# Editing a minibinder against a DUF4446 domain-containing protein

The target is a DUF4446 domain-containing protein from the Parcubacteria group, and the sequence used here may be a single domain of it. The site lies mainly on its β-strands and their neighboring loops, which mix hydrophobic, polar and charged side chains.

Target sequence: MISFFNQNKKSPAAVSKESVKRIEQLEKKVLELSTRLEKLQLGMKKALVKVGVVRFNPFHETGGDQSFAIALLDEYNTGFVLMSHYMKDHNRVYAKPVVKGVSEYMLSEEEKEAMRKAMNPVRNSQE

Starting minibinder, 77 residues: SEVVPIDFDDPEQIEAAKEALSKIDPDTLRRAVRALKDAKPEMSPDEIAFLLGYAARHVRTDGQPLPFDVKPPSDDD

Co-folded model of the target and the binder:
């Protein structure tokens, strides 16, 4: 009727030790996942999320192919400006770094406009 | 100034470009590729994306402008 050795499994102290071990393992996993999440969040802050594009034709007199400038920047306005300038039989491409909205290299007017569009992402005229 | 030819079939350049592309927000990348495809219809979206990744890789690591020649795509008949 009554089982004195009701499974006789574990004293309260043994169960307590087992629970402490499980809690410690879960805490380690939570810490690991939190660290992974922080790294991912930091990477997202540095992702290139702003874009500005300008199309132009630098040889209007000859009717040459279209050229373009594009700026790709992160949330801190750091990234690059890429320009493709049509040359008779090829495109010459230049990529210039930008750090916090400033490039140490001279930017053409088209590159500056691409930067401005990227840093002011809109569509100001929409309203 | 030395011009570096881009080779869209070079496996090492492809892998470096893929790594750099992962740093670009996907919606931003799609918008950039679409805008550039409109400006340069003869370039495939993959070539445009490769160019963007290559530029992002080189500008971020050495900080110097690199001129590249990108010849118009030719289907080589």
């Amino acid at each position: 009727m009554i089982s004195f050795f009701n499974q006789n499994k574990k004293s309260p102290a043994a169960v307590s030790k087992e629970s402490v071990k499980r809690i410690e393992q879960l805490e380690k996993k939570v810490l690991e996942l939190s660290t992974r999440l922080e790294k991912l969040q930091l990477g997202m802050k540095k992702a290139l999320v702003k874009v500005g594009v300008v199309r132009f034709n630098p040889f209007h007199e000859t009717g040459g192919d279209q050229s373009f400038a594009i700026a790709l920047l992160d949330e801190y306005n750091t990234g690059f400006v890429l320009m493709s300038h049509y040359m008779k039989d090829h495109n010459r491409v230049y990529a210039k770094p930008v750090v916090k909205g400033v490039s140490e290299y001279m930017l053409s007017e088209e590159e500056k406009e691409a930067m401005r569009k990227a840093m002011n992402p809109v569509r100001n005229s929409q309203e | 100034s030395e011009v570096v030819p881009i080779d869209f079939d070079d496996p090492e350049q492809i892998e470096a470009a893929k790594e750099a592309l992962s740093k670009i927000d996907p919606d931003t990348l799609r918008r950039a590729v679409r805008a550039l495809k409109d400006a340069k219809p003869e370039m495939s979206p993959d070539e445009i994306a490769f160019l963007l990744g290559y530029a992002a890789r080189h500008v971020r690591t050495d900080g110097q402008p690199l001129p590249f020649d990108v010849k118009p795509p030719s289907d080589d008949d």

Every structure here is predicted, and every binding outcome is inferred from those structures rather than measured. Each design is made from the current lead, the best design so far. Residues belong to the binder unless identified as the target's.

## Design 1: A39E and V70S

Ala39 in the second helix becomes a charged glutamate, and Val70 in the binder's strand becomes a polar serine. The starting design has no reliable placement on the target, so neither residue has known partners.

When these edits are introduced, predicted binding declines, and the starting design remains the current lead. The variant cannot be placed reliably either, leaving no contacts to explain the decline.

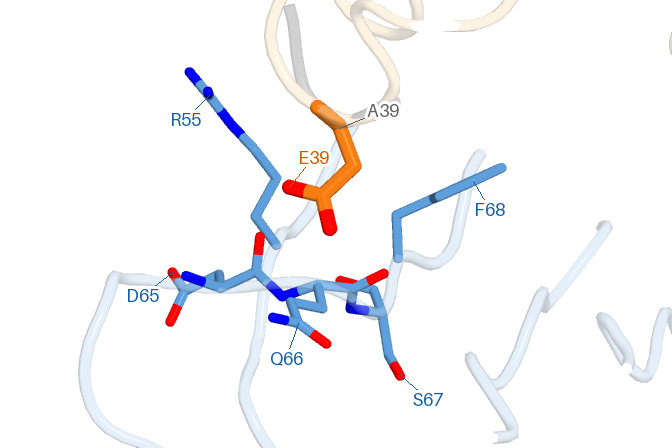
A39E beside target Arg55, Asp65, Gln66, Ser67 and Phe68, with the old side chain gray, the new one orange and target residues blue. Dashes in these pictures mark polar contacts in a single prediction; the discussion ignores those that don't recur across predictions.

## Design 2: D25G and A56L

Asp25, in the loop after the first helix, becomes a flexible glycine, while Ala56 in the third helix grows to leucine. Their original contacts are likewise unknown.

This variant is predicted to bind less avidly than the current lead and is set aside. Its position on the target remains uncertain, and so does the cause.

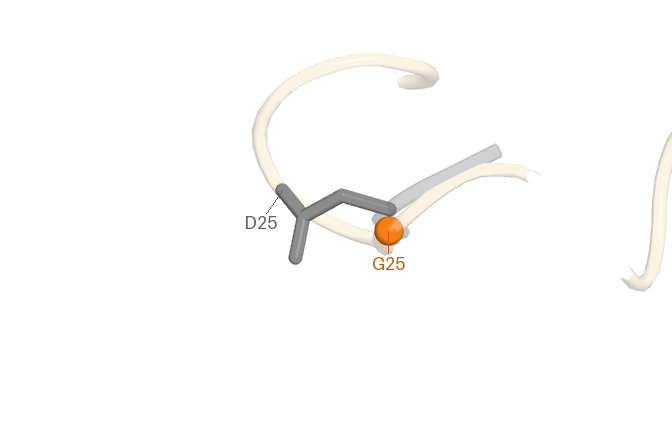
D25G, with the old binder laid onto the new pose and no target residue close enough to draw.

## Design 3: D25A and L36A

Asp25 in the loop and Leu36 in the second helix, neither with assignable contacts, both shrink to alanine.

Per the model, the pair probably boosts affinity by a large margin, and this design becomes the current lead. The binder now takes up a well-defined position. Ala25 forms a backbone-to-backbone hydrogen bond with target Leu48 and rests against target Val49, while Ala36 meets target Phe68. Shedding charge and bulk may let the binder approach this hydrophobic surface closely, though neither edit can be credited separately.

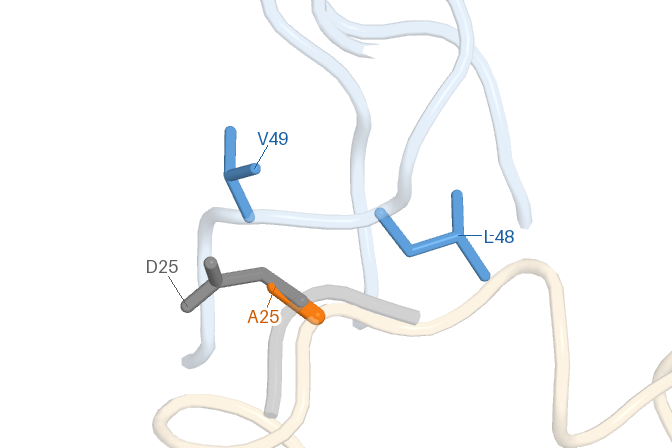
D25A beside target Leu48 and Val49.

## Design 4: I24S and P65E

Two loop residues change. Ile24, which lies against target Leu48, becomes serine, and Pro65, which touches target Lys96 and Tyr105, becomes glutamate.

Engineered into the current lead, these edits greatly loosen predicted binding and are dropped. The binder no longer has a dependable placement. Serine gives up a hydrophobic side chain and glutamate removes proline's backbone restraint, so either could contribute.

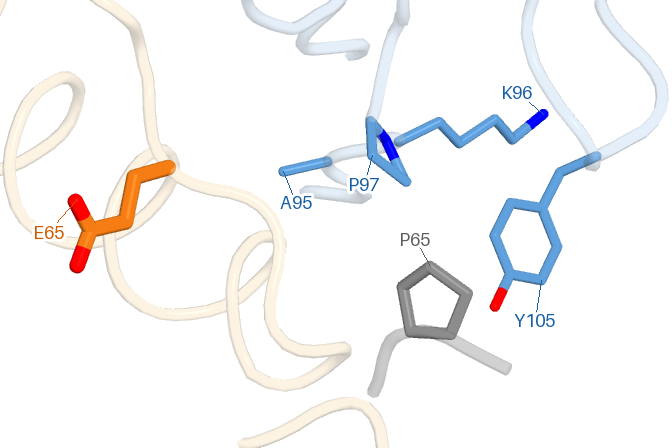
P65E, laid onto the earlier design's pose, near target Ala95, Lys96, Pro97 and Tyr105.

## Design 5: A56F

Ala56 in the third helix touches target Phe80. This edit replaces its methyl group with a large aromatic side chain.

Judged against the current lead, the variant's modelled hold on the target is firmer, and A56F is carried forward. Phe56 keeps the contact with target Phe80 and also reaches target Leu48. Because the edit comes alone, the gain belongs to it, probably because the ring covers hydrophobic surface that alanine leaves open.

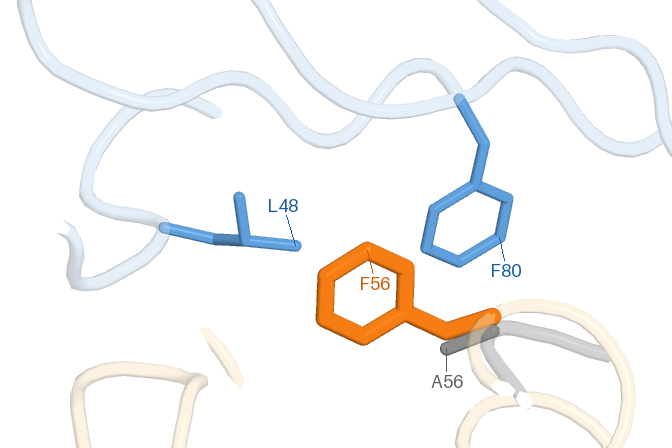
A56F beside target Leu48 and Phe80.

## Design 6: D38W and K40R

Asp38 in the second helix, which only grazes target Arg55, becomes tryptophan. Lys40 in the following loop becomes arginine. The lysine lies against target Phe68 and hydrogen-bonds to target Asn91 and the backbone of target Gln66.

With these edits, predicted affinity stays about where it was, and the current lead is retained. Trp38 leans on target Arg55. Arg40 touches target Gln66, Phe68, Tyr86 and Asn91, keeping the hydrogen bond to the asparagine but losing the one to the backbone. Broader contact need not mean stronger predicted binding.

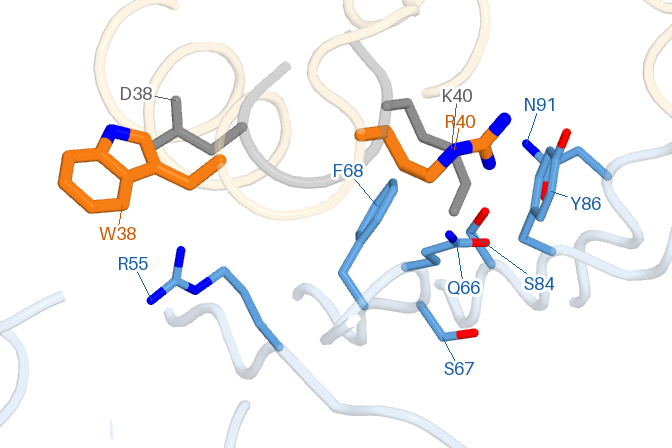
K40R and D38W among target Arg55, Gln66, Phe68, Tyr86 and Asn91.

## Design 7: K40M and F68I

Lys40, in contact with target Gln66, Phe68 and Asn91, becomes an uncharged methionine. The binder's own Phe68, a strand residue that touches target Val93 and pairs with its backbone, becomes isoleucine.

When both enter the current lead, computed binding holds roughly steady, and the pair is not adopted. Met40 rests on target Phe68 and Asn91 without lysine's hydrogen bonds. Ala32 gains contact with target Leu72, and Ala39 with target Gln66, but Ile68 keeps only its backbone bond. Gains and losses may cancel.

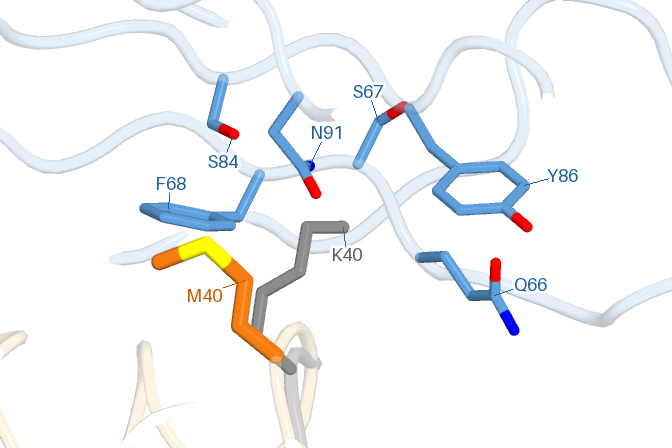
K40M beside target Gln66, Phe68, Tyr86 and Asn91.

## Design 8: K40M and P67R

Methionine again replaces Lys40 beside target Gln66, Phe68 and Asn91. Arginine replaces Pro67, a strand residue touching target Arg92 and Tyr94.

This variant is predicted to bind more avidly than the current lead and takes its place. Met40 again touches target Phe68 and Asn91. Ala32 now meets target Ile70 and Leu72, and Ala39 meets target Gln66, although Leu51 leaves target Val93. Arg67 keeps proline's partners, despite bringing a like charge near target Arg92.

Comparison with design 7 suggests that P67R helps, that F68I masks a benefit of K40M, or both. Proline generally suits β-strands poorly, so its removal may outweigh the repulsion.

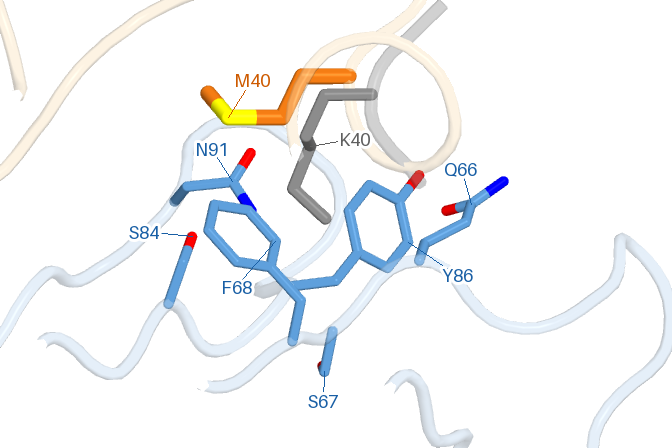
K40M among target Gln66, Ser67, Phe68, Ser84, Tyr86 and Asn91.

## Design 9: K23F and F56R

Lys23 in the first helix, whose backbone bonds to that of target Leu48, becomes phenylalanine. Phe56, set against target Leu48 and Phe80, becomes arginine.

Per the model, these edits probably lower affinity sharply, so they are discarded. Phe23 preserves the backbone bond, Arg56 touches the same partners as before, and a few contacts shift elsewhere. The likeliest cost is placing a charge against hydrophobic side chains, though K23F may share the blame.

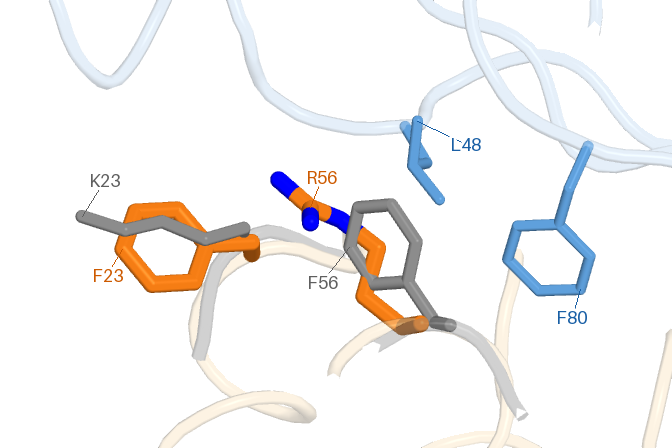
K23F and F56R beside target Leu48 and Phe80.

## Design 10: D38H and P65A

Asp38, whose backbone now hydrogen-bonds to target Arg55, becomes histidine. Pro65, resting on target Tyr105, becomes alanine.

Engineered into the current lead, the pair roughly preserves predicted binding and is not carried forward. His38 lies against target Arg55, while Ala65 touches target Lys96 and Tyr105 and bonds to the tyrosine through its own backbone. Ala32 loses target Leu72. Proline thus appears dispensable at position 65, so its removal alone is unlikely to explain design 4.

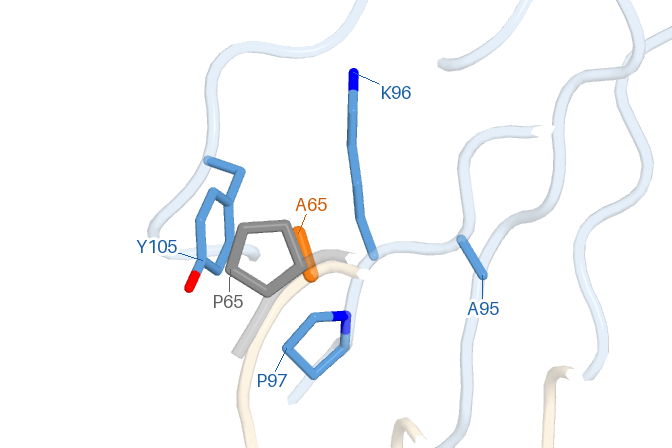
P65A near target Ala95, Lys96, Pro97 and Tyr105.

## Design 11: V59A

Val59 in the third helix sits against target Ala95 and Pro97. Alanine trims away its branches.

Judged against the current lead, this variant's predicted hold is looser, so valine stays. Ala59 still touches target Pro97 and picks up target Phe80, but no longer reaches target Ala95. Valine probably fills this hydrophobic space more completely.

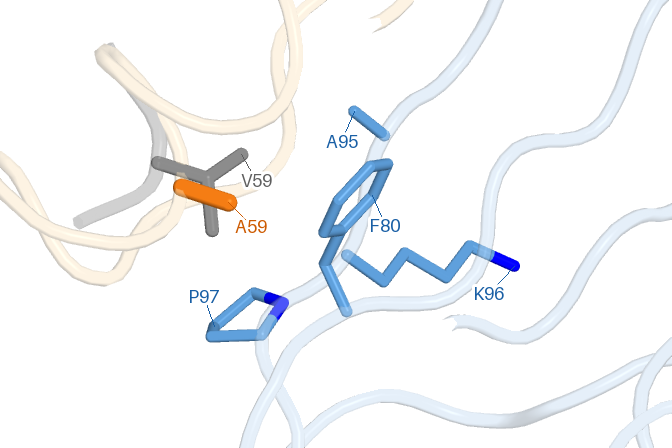
V59A beside target Phe80, Ala95, Lys96 and Pro97.

## Design 12: A35Y and F68Q

Ala35 in the second helix, touching target Val53, grows to tyrosine. The binder's Phe68, which contacts target Val93 and pairs with its backbone, becomes glutamine.

With these edits, computed affinity falls, and the current lead stands. Tyr35 still touches target Val53, but Gln68 keeps only the backbone bond. Ala32 loses target Ile70 and Leu72, and Ala39 loses target Gln66, although Leu51 and Leu66 gain contacts. The bulky tyrosine may wedge the helix away from the target, but its effect cannot be separated from that of F68Q.

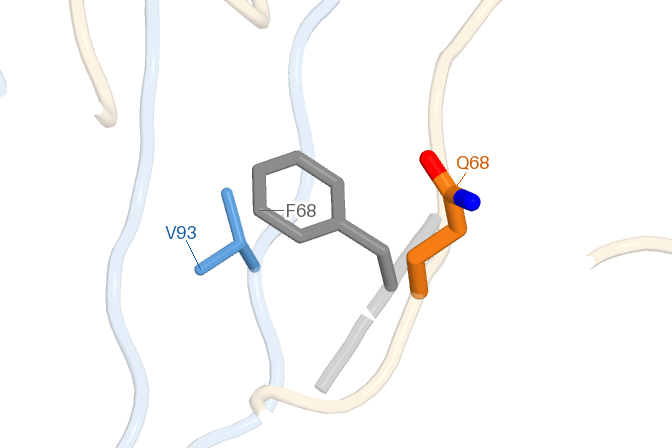
F68Q beside target Val93.

## Design 13: F56L and V70T

Phe56, against target Leu48 and Phe80, becomes leucine. Val70, whose backbone pairs with target Asn91, becomes the similarly shaped but polar threonine.

When these edits are introduced, modelled binding declines, and neither is kept. Leu56 retains the ring's partners. Thr70 keeps the pairing, touches target Asn91 and adds a hydrogen bond to its backbone. Elsewhere, Ala32 loses target Leu72 and Asp38 loses its bond to target Arg55. Leucine may cover the hydrophobic patch less fully, or threonine's new bond may not repay the cost of shedding water.

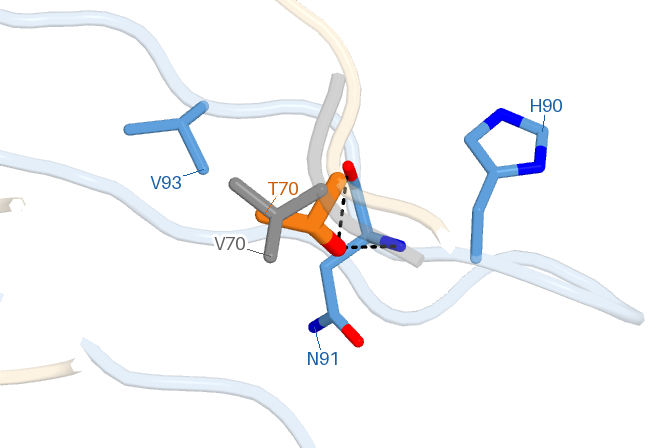
V70T beside target His90, Asn91 and Val93.

## Design 14: K23Q and L66A

Lys23 becomes glutamine, and Leu66 in the strand becomes alanine. Both original residues make backbone-to-backbone hydrogen bonds, with target Leu48 and Ala95 respectively.

The variant is expected to bind about as well as the current lead, which stays in place. The backbone bonds survive, and Gln23 adds a hydrogen bond to the backbone of target Lys46. These positions probably tolerate the edits because they engage the target mainly through the main chain.

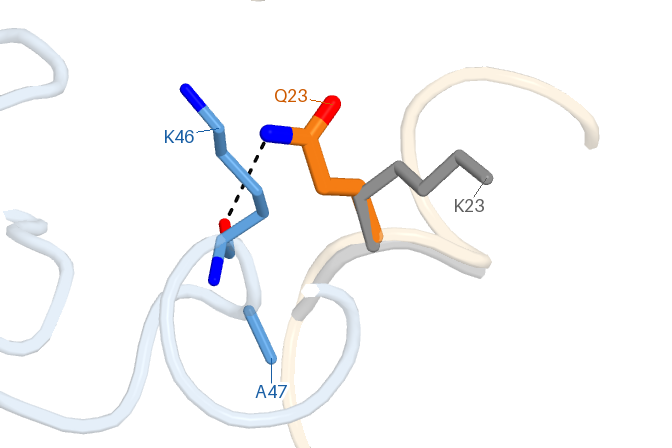
K23Q beside target Lys46 and Ala47.

## Design 15: L66Q and F68W

Leu66, paired with the backbone of target Ala95, becomes glutamine. The binder's Phe68, paired with and resting on target Val93, enlarges to tryptophan.

Per the model, this combination probably lowers affinity, and it is left behind. The strand pairing persists and Trp68 touches both target Val93 and Ala95. Ala32 loses target Leu72, but it does so in design 10 without a predicted penalty. The contacts offer no clear explanation.

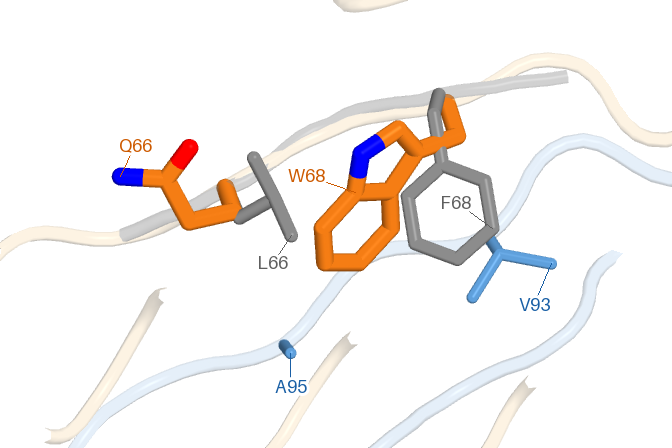
F68W and L66Q beside target Val93 and Ala95.

## Design 16: A39D and D69N

Ala39, nestled against target Gln66 and Phe68, becomes aspartate. Asp69 in the strand, which touches target His90 and forms a salt bridge with target Arg92, becomes neutral asparagine.

Engineered into the current lead, the pair loosens predicted binding and is rejected. Asp39 gains a salt bridge with target Arg55 but leaves target Gln66, and Asp38 loses its bond to that arginine. Asn69 keeps only target His90, and Arg67 no longer rests on target Arg92. Asp69 may be useful for offsetting the neighboring positive charges, though a charge at position 39 could also be costly.

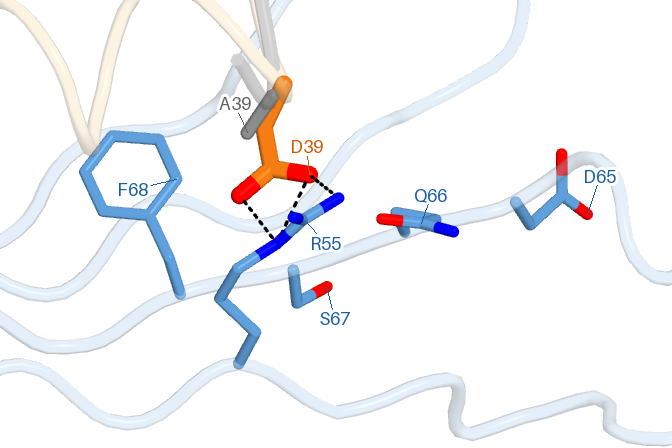
A39D beside target Arg55, Asp65, Gln66, Ser67 and Phe68.

## Design 17: I24L and D69Y

Ile24, against target Leu48, becomes its isomer leucine. Asp69, the partner of target His90 and Arg92, becomes tyrosine.

Judged against the current lead, the variant's expected hold is far looser, and both edits are dropped. Its placement is too uncertain to assign contacts. Tyrosine cannot form the salt bridge and adds bulk, but the shape of Ile24 may matter too, since both designs that alter it lose their defined position.

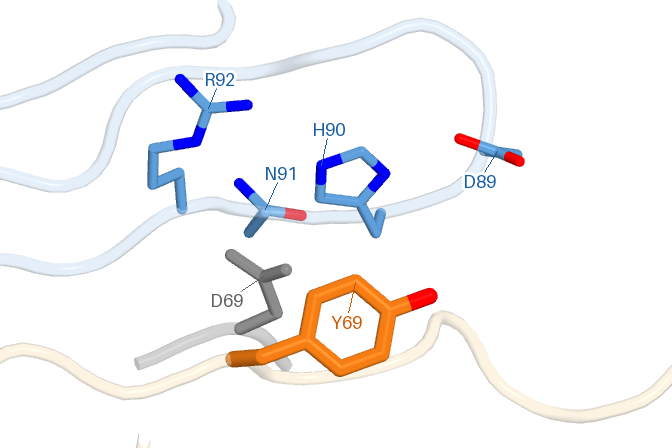
D69Y near target Asp89, His90, Asn91 and Arg92.

## Design 18: A35L and F56L

Leucine replaces both Ala35, which touches target Val53, and Phe56, which touches target Leu48 and Phe80.

With these edits, predicted affinity falls steeply, leaving the current lead unchanged. Both leucines keep those partners and Leu52 reaches target Leu72, but Ala32 loses target Ile70 and Leu72. This echoes design 12 and suggests that bulk at position 35 displaces the second helix, perhaps compounding the loss of the ring at position 56.

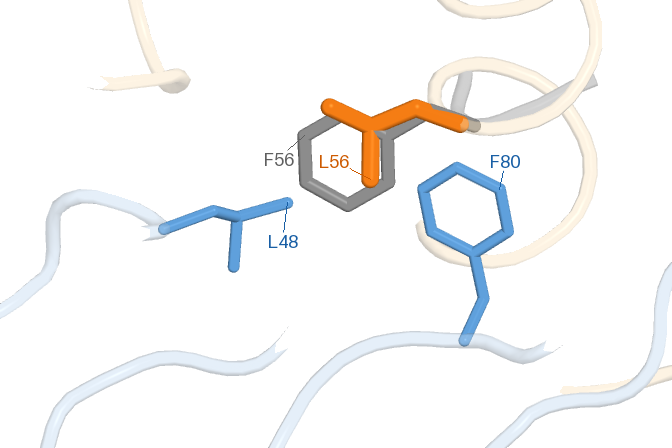
F56L beside target Leu48 and Phe80.

## What this target wants from a binder

The best design overall is design 8, which carries D25A, L36A, K40M, A56F and P67R. It is predicted to bind far better than the start, through a confidently modelled interface.

Final sequence: SEVVPIDFDDPEQIEAAKEALSKIAPDTLRRAVRAAKDAMPEMSPDEIAFLLGYAFRHVRTDGQPLRFDVKPPSDDD

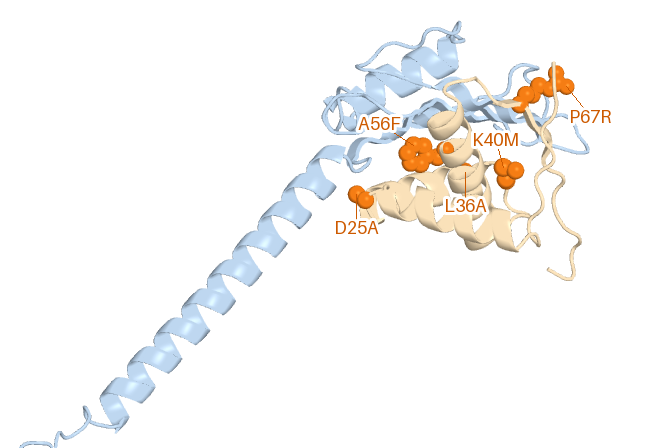
The whole final complex, with the target pale blue, the binder pale orange and side chains that differ from the start as orange spheres.

The predictions favor small side chains where the binder lies close to the target: Ala25 by target Val49, and Ala32, Ala35, Ala36 and Ala39 across target Val53, Phe68, Ile70 and Leu72. They favor larger hydrophobic groups where there appears to be space to fill. The clearest cases, each tested alone, are Phe56 against target Leu48 and Phe80, and Val59 against target Ala95 and Pro97. Ile24 and Met40 add nonpolar contact, though their support comes from paired edits.

The binder's strand pairs through the backbones of Leu66, Phe68 and Val70 with target Ala95, Val93 and Asn91. Here the predictions favor keeping phenylalanine at 68 and an acidic Asp69 opposite target Arg92, with Arg67 accepted alongside. Positions 23, 38, 65 and 66 tolerate some substitutions.

With the caution that paired edits share responsibility, the predictions argue against bulk at 35, an acid at 39, a charged or smaller side chain at 56, trimming Val59, and replacing Ile24 or Asp69.